The target was glutamine amidotransferase from Hyphomicrobiales.

Target sequence: MTKLAIALTEFYADWEVALLMAEGRSSFGLDFTVASPGARPVKSMGGIRVVPEVAVERLDPQDHAGLVVCGGEIWQTDAAPDFGSTIRAFAEAGKLVAGICAGTLALARAGVLDEVTHTSNEAALLATSPAYRGQAFYRDQPAAVSDRMIITAPGTAPITFTAEIFRALGRGSREMEEYLALFGREHGAN

Starting minibinder sequence: NRYIRNLRMEIAEYKGEYKELQAMFMQAREDGDKARAKEVKDMTIDVGSEMGTKTIMLEAALKAQ

All structures and binding outcomes described here were computed, not measured.

## Step 1: Phe25Tyr and Lys41Ile

The first step paired Phe25Tyr, in the binder's first helix, with Lys41Ile, in its second. Phe25 had rested against target Ala136 and Phe137, while Lys41 had touched Ala136 and formed a salt bridge with Glu115. With both changes swapped in, the design ended up a far weaker predicted binder, and the start remained the incumbent, or best design so far. The variant could not be placed reliably on the target. Burying a hydroxyl or losing the charge pair could each have been responsible.

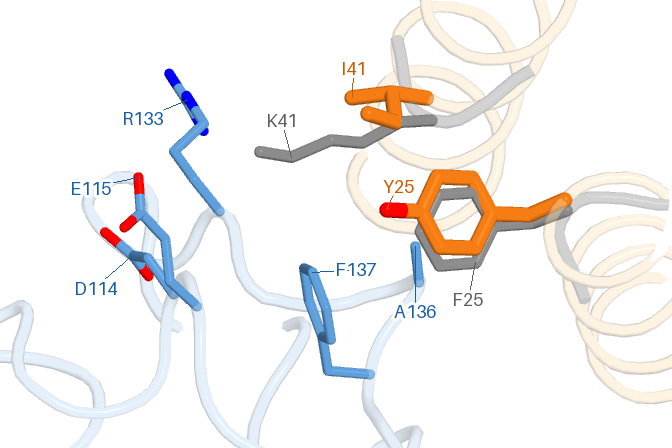
Phe25Tyr and Lys41Ile, with old side chains in gray, new ones in orange and target residues, including Glu115, Ala136 and Phe137, in blue. These views use one predicted model apiece and draw its polar contacts as dashes; the description keeps to bonds found in a majority of the models.

## Step 2: Ile45Ser

Ile45Ser shortened a second-helix side chain that had lain against target Arg133 and Gln135. The predicted verdict was an impaired binder, and the incumbent stayed. No dependable binding arrangement emerged. Arginine and glutamine carry methylene groups beneath their polar tips, and serine probably covered these less well than isoleucine.

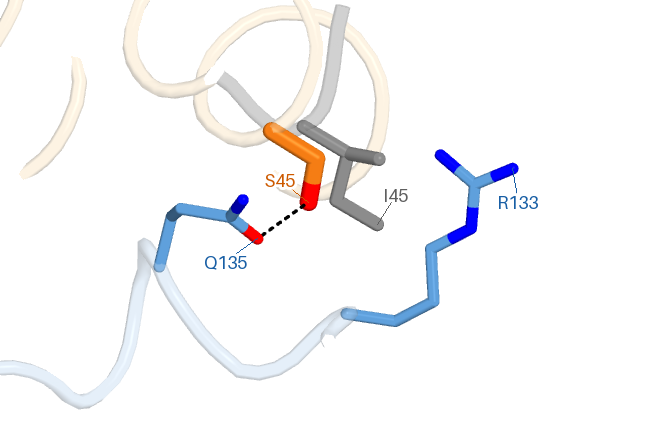
Ile45Ser beside target Arg133 and Gln135.

## Step 3: Tyr18Val

Tyr18Val removed a first-helix ring that had contacted target Ala123 and Gln135 and hydrogen-bonded to the Gln135 backbone. Under this change, predicted affinity moved upward, and the variant became the incumbent. Val18 made no consistent target contact, so the contacts did not explain the gain. Perhaps accommodating the bulky tyrosine had cost more than its interactions returned.

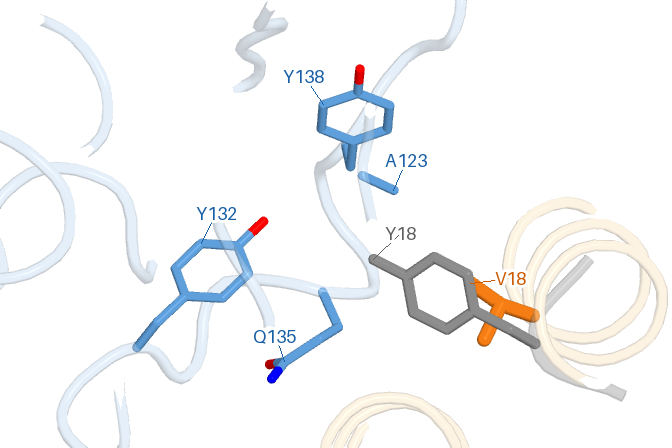
Tyr18Val near target Ala123, Tyr132, Gln135 and Tyr138.

## Step 4: Ile45Glu

Ile45Glu put a negative charge where isoleucine had met target Arg133 and Gln135. The computed result was a large regression from the incumbent, which was retained. The model settled on no clear complex. Although a nearby arginine might seem to invite a salt bridge, this site apparently favored nonpolar contact, and a partly buried carboxylate is costly to strip of water.

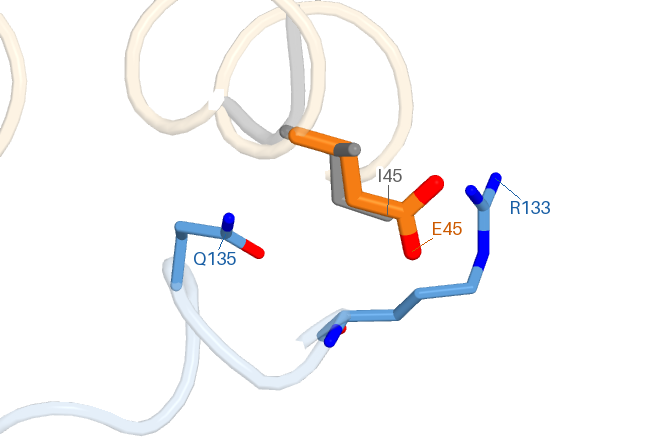
Ile45Glu laid onto the incumbent's pose, beside target Arg133 and Gln135.

## Step 5: Thr44Ala

Thr44Ala trimmed a second-helix residue that had touched target Gln135 and Ala136. With alanine swapped in, the design ended up a much weaker binder in the prediction and was set aside. Its position on the target was uncertain. In this particular sequence, threonine's contacts may have helped seat the helix.

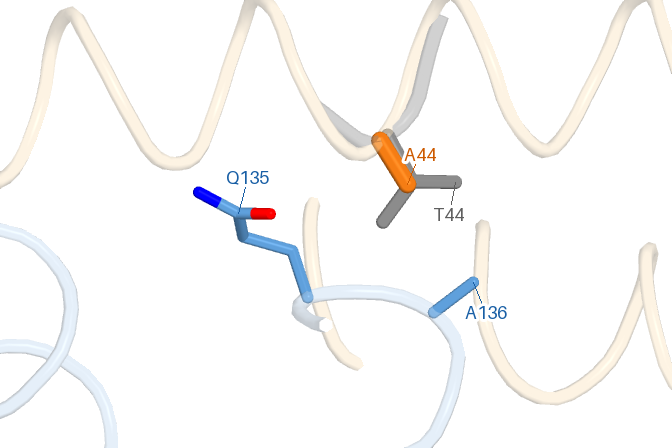
Thr44Ala superimposed on the incumbent's pose, with target Gln135 and Ala136.

## Step 6: Gln22Arg and Ile45Ala

Gln22Arg came together with Ile45Ala. In the first helix, Gln22 had touched target Ala136 and hydrogen-bonded to the Gln135 backbone, while Ile45 had covered Arg133 and Gln135. The computed verdict was a severely impaired binder, and neither change was kept. No trustworthy complex was obtained. Arginine may have disrupted the hydrogen bond and alanine may have left a gap, but their effects could not be separated.

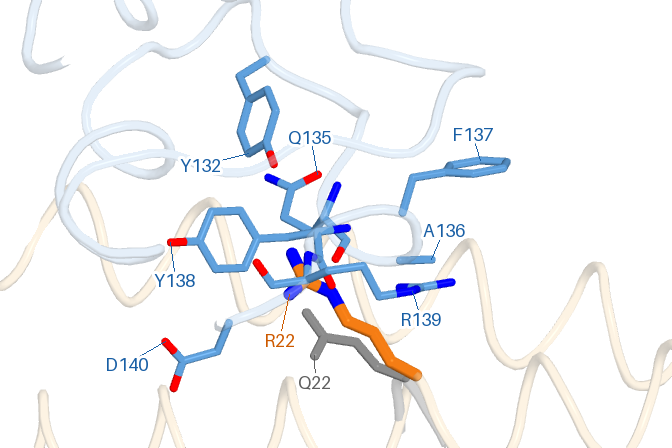
Gln22Arg laid onto the incumbent's pose, near target Gln135, Ala136 and Tyr138.

## Step 7: Met51Trp

Met51Trp enlarged a second-helix residue that had lain over target Ala123 and Ala124. Under this change, modelled affinity moved downward, and methionine stayed. Trp51 reached the same alanines, but a salt bridge between binder Lys15 and target Glu122 disappeared. The rigid ring may have shifted the binder enough to break that pair.

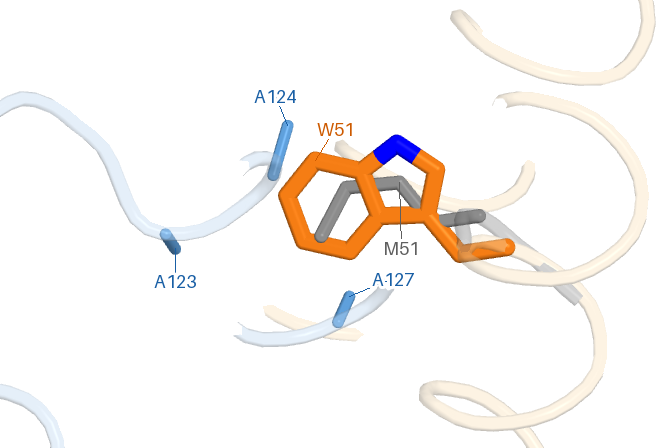
Met51Trp opposite target Ala123, Ala124 and Ala127.

## Step 8: Met26Asp and Lys41Arg

This step combined Met26Asp with Lys41Arg. Met26, in the first helix, had leaned on target Arg139, while Lys41 had paired with Glu115 and touched Ala136 and Phe137. The prediction was an improvement on the incumbent, and both changes were carried forward.

Asp26 formed a salt bridge with Arg139. Arg41 preserved the lysine's contacts and added a hydrogen bond to the backbone of target Asp114, as its broad guanidinium group can serve several acceptors at once. Either new interaction, or both, could have accounted for the gain.

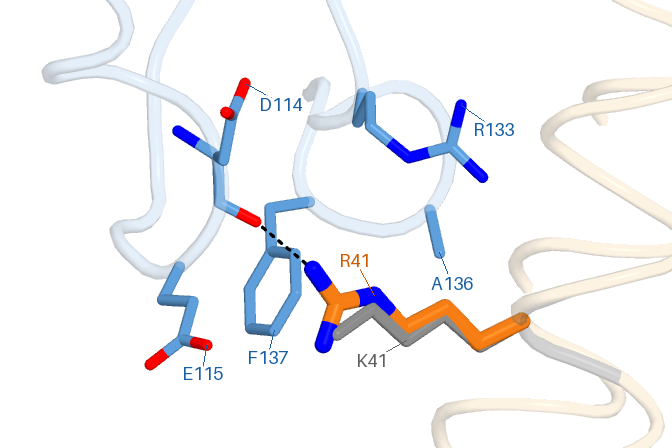
Lys41Arg among target Asp114, Glu115, Ala136 and Phe137.

## Step 9: Gly52Val

Gly52Val added a branched side chain where the second helix had only grazed target Ala127 and Thr128. Swapping in valine left a far weaker predicted binder, so glycine remained. The variant found no well-defined placement. Glycine's sparse contacts did not necessarily mean spare room, since its lack of a side chain probably let the two helices approach closely.

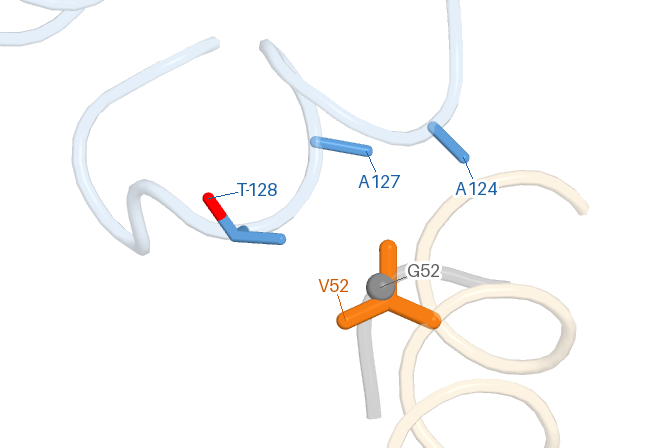
Gly52Val facing target Ala124, Ala127 and Thr128.

## Step 10: Arg41Ser and Thr44Trp

Arg41Ser and Thr44Trp altered neighboring turns of the second helix. Arg41 had engaged target Asp114, Glu115, Ala136 and Phe137, and Thr44 had met Gln135 and Ala136. The predicted verdict was a greatly impaired binder, and the incumbent stood. New contacts could not be assigned with confidence. Serine could not replace the salt bridge, and tryptophan plausibly crowded the target, though neither change was tested alone.

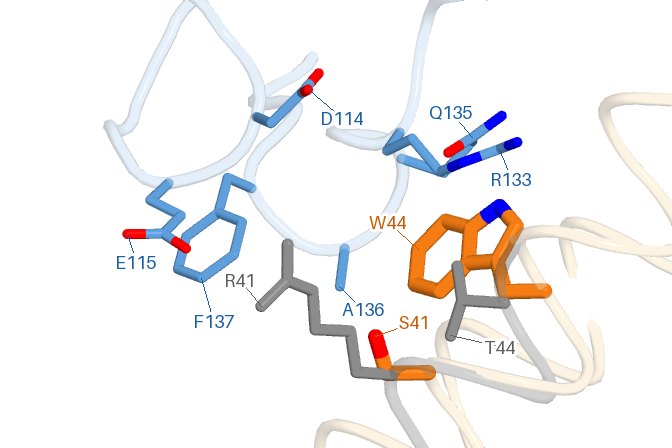
Arg41Ser and Thr44Trp with target Asp114, Glu115, Gln135, Ala136 and Phe137.

## Step 11: Asp26Asn

Asp26Asn neutralized the binder residue that had paired with target Arg139. Under this change, predicted affinity moved sharply downward, and aspartate was retained. The bound arrangement became uncertain. Because asparagine has nearly the same shape as aspartate, the comparison suggested that the negative charge mattered to this incumbent.

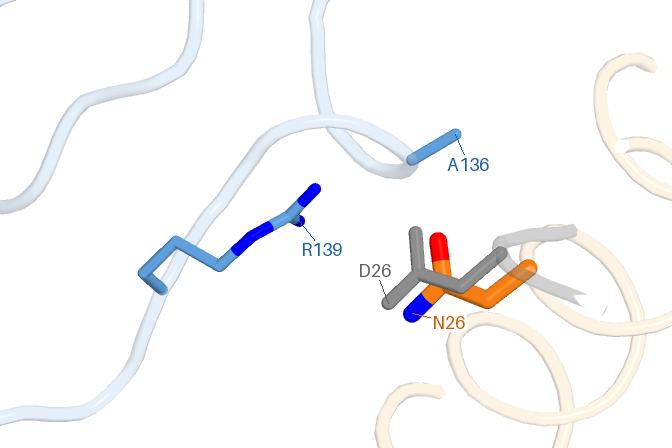
Asp26Asn near target Ala136 and Arg139.

## Step 12: Gly52Lys and Ile56Phe

Gly52Lys was accompanied by Ile56Phe, one turn along the second helix. Gly52 had skimmed target Ala127 and Thr128, and Ile56 had sat against Thr128. The modelled outcome was a steep regression from the incumbent, and both changes were dropped. No reliable placement was found. Crowding at position 52 would agree with step 9, although the phenylalanine ring might also have fitted poorly.

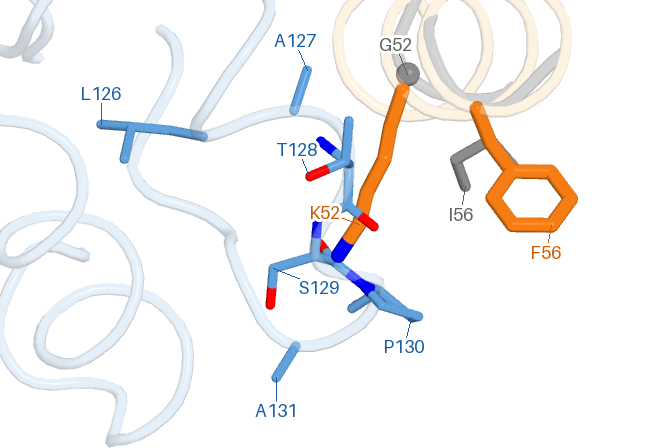
Gly52Lys and Ile56Phe laid onto the incumbent's pose, near target Ala127, Thr128 and Pro130.

## Step 13: Thr44Tyr

Thr44Tyr introduced an aromatic ring where threonine had contacted target Gln135 and Ala136. With tyrosine swapped in, the design ended up a much weaker predicted binder, leaving the incumbent in place. The model gave no convincing complex. The likeliest reading was that the space between the helices could not hold so large a side chain.

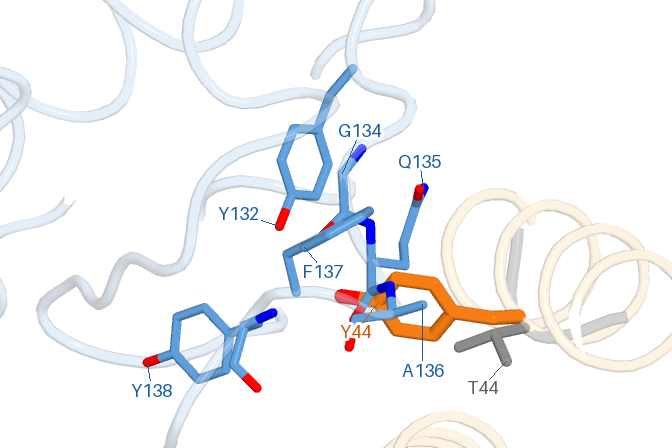
Thr44Tyr superimposed on the incumbent's pose, with target Gln135, Ala136 and Phe137.

## Step 14: Thr44Ala and Glu59Met

Here Thr44Ala was paired with Glu59Met. Thr44 had touched target Gln135 and Ala136, while Glu59, late in the second helix, had only brushed Gln76 and Thr128. The computed verdict was an improved binder, which became the incumbent.

Ala44 retained contact with Ala136, and Met59 settled against Thr128, whose methyl group may have suited a nonpolar neighbor. Alanine alone had fared badly in step 5, but that design also lacked Asp26 and Arg41. Methionine may have outweighed a cost at position 44, or the added polar interactions may have made alanine acceptable, so neither change could take the credit.

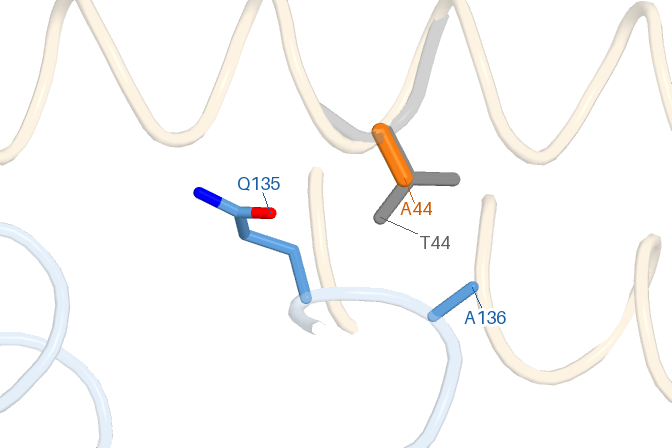
Thr44Ala beside target Gln135 and Ala136.

## Step 15: Ile45Gln and Met51Ile

This step joined Ile45Gln to Met51Ile. Ile45 had lain along target Arg133 and Gln135, and Met51 across Ala123 and Ala124. Under the pair, computed affinity moved far downward, and the incumbent was kept.

Gln45 maintained both contacts and added a hydrogen bond to the Arg133 backbone. Ile51 touched Ala124 and Ala127 but not Ala123, and binder Thr55 lost its contact with Ala124. The extra hydrogen bond apparently could not offset greater polarity at position 45, altered packing around position 51, or both.

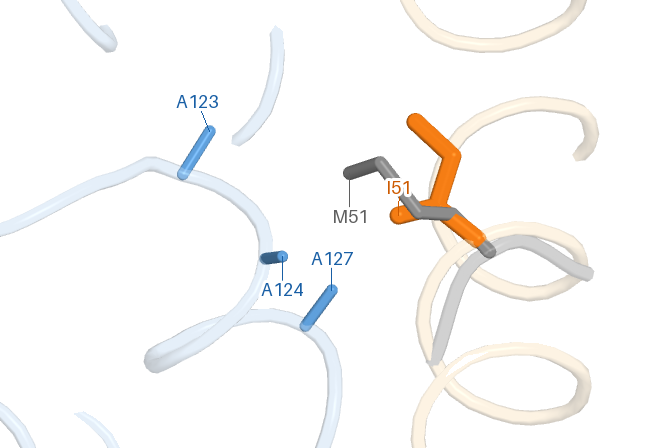
Met51Ile opposite target Ala123, Ala124 and Ala127.

## Step 16: Val18Leu

Val18Leu lengthened a side chain that had scarcely reached target Gln135. The predicted result was an improvement on the incumbent, and leucine was carried forward. Leu18 rested against Gln135, and binder Ala44 gained contact with the same residue. Leucine probably supplied the reach that valine lacked without tyrosine's rigid bulk.

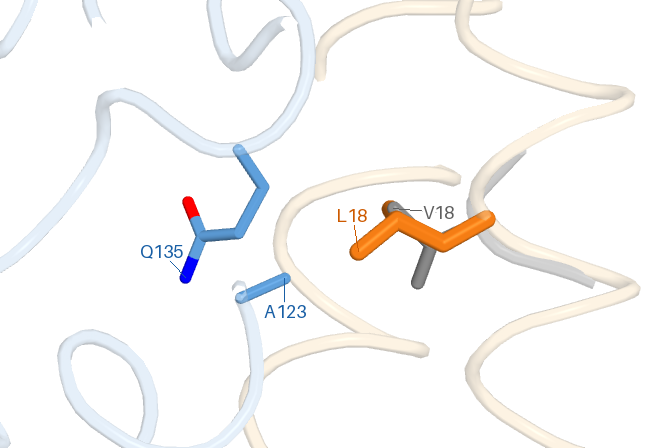
Val18Leu near target Ala123 and Gln135.

## Step 17: Ile45Val

Ile45Val removed one carbon from the side chain covering target Arg133 and Gln135. With valine swapped in, the design was predicted to bind about as well as the incumbent, which stayed. Val45 preserved both contacts, suggesting that a branched, nonpolar surface mattered more here than exact length.

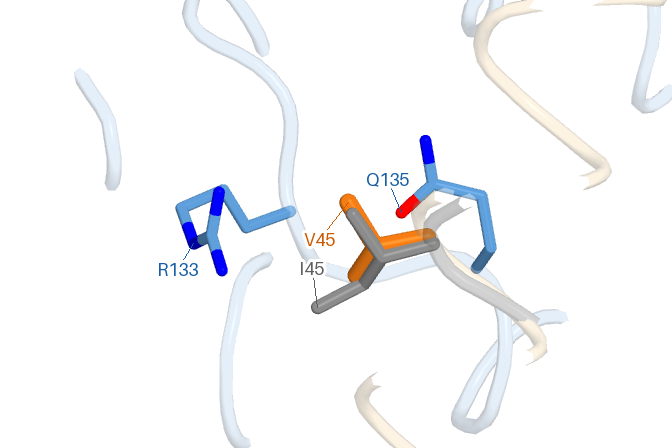
Ile45Val beside target Arg133 and Gln135.

## Step 18: Gly48Phe

Gly48Phe placed a ring where the second helix had made only glancing contact with target Ala127 and Gln135. The modelled verdict was a severely impaired binder, and glycine was kept. The variant had no dependable bound arrangement. As at position 52, the backbone probably passed too near the target to admit a large side chain.

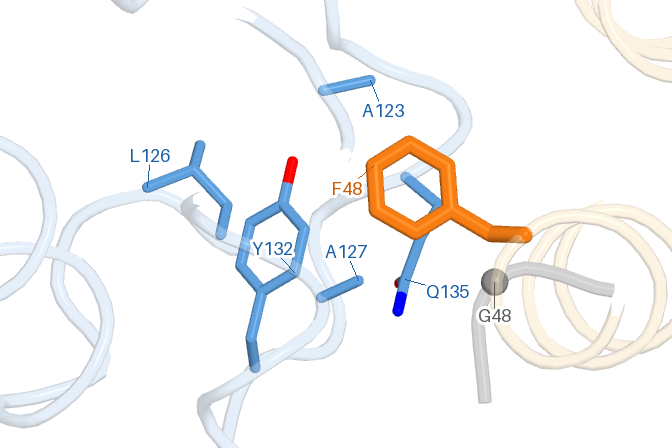
Gly48Phe among target Ala123, Leu126, Ala127, Tyr132 and Gln135.

## The final design and the target's preferences

The best design overall was the incumbent from step 16, which differed from the start by Tyr18Leu, Met26Asp, Lys41Arg, Thr44Ala and Glu59Met. It was predicted to bind far better than the start, with a confidently modelled interface.

Final sequence: NRYIRNLRMEIAEYKGELKELQAMFDQAREDGDKARAKEVRDMAIDVGSEMGTKTIMLMAALKAQ

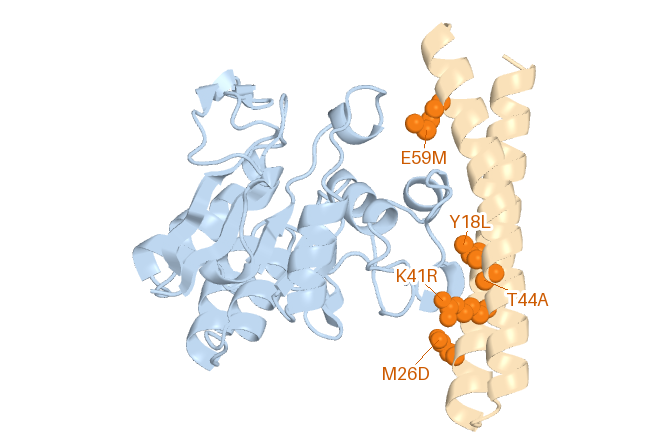
The whole final complex, with the target in pale blue, the binder in pale orange and side chains that differ from the start as orange spheres.

The predictions favored a largely nonpolar center, with binder Leu18, Phe25, Ala44 and Ile45 covering target Arg133 and Gln135 through Phe137. Leucine was the best residue tried at position 18, and isoleucine or valine suited 45. Position 44 favored a small residue, with alanine succeeding only alongside other changes. Binder Gln22 supplied hydrogen bonds to the backbone of target Gln135 and Tyr138, while binder Met51, Thr55 and Ile56 covered the patch formed by Ala123, Ala124 and Thr128.

Around these contacts, the models favored complementary charges: binder Asp26 opposite target Arg139, and binder Arg41 opposite target Glu115. Binder Lys15 and Lys19 also paired with target Glu122 and Asp140, respectively, although neither lysine was varied.

The predictions argued against neutralizing Asp26, making position 45 polar, placing an aromatic ring at 44 or tryptophan at 51, and adding bulk at Gly48 or Gly52, where the target appeared to leave little room.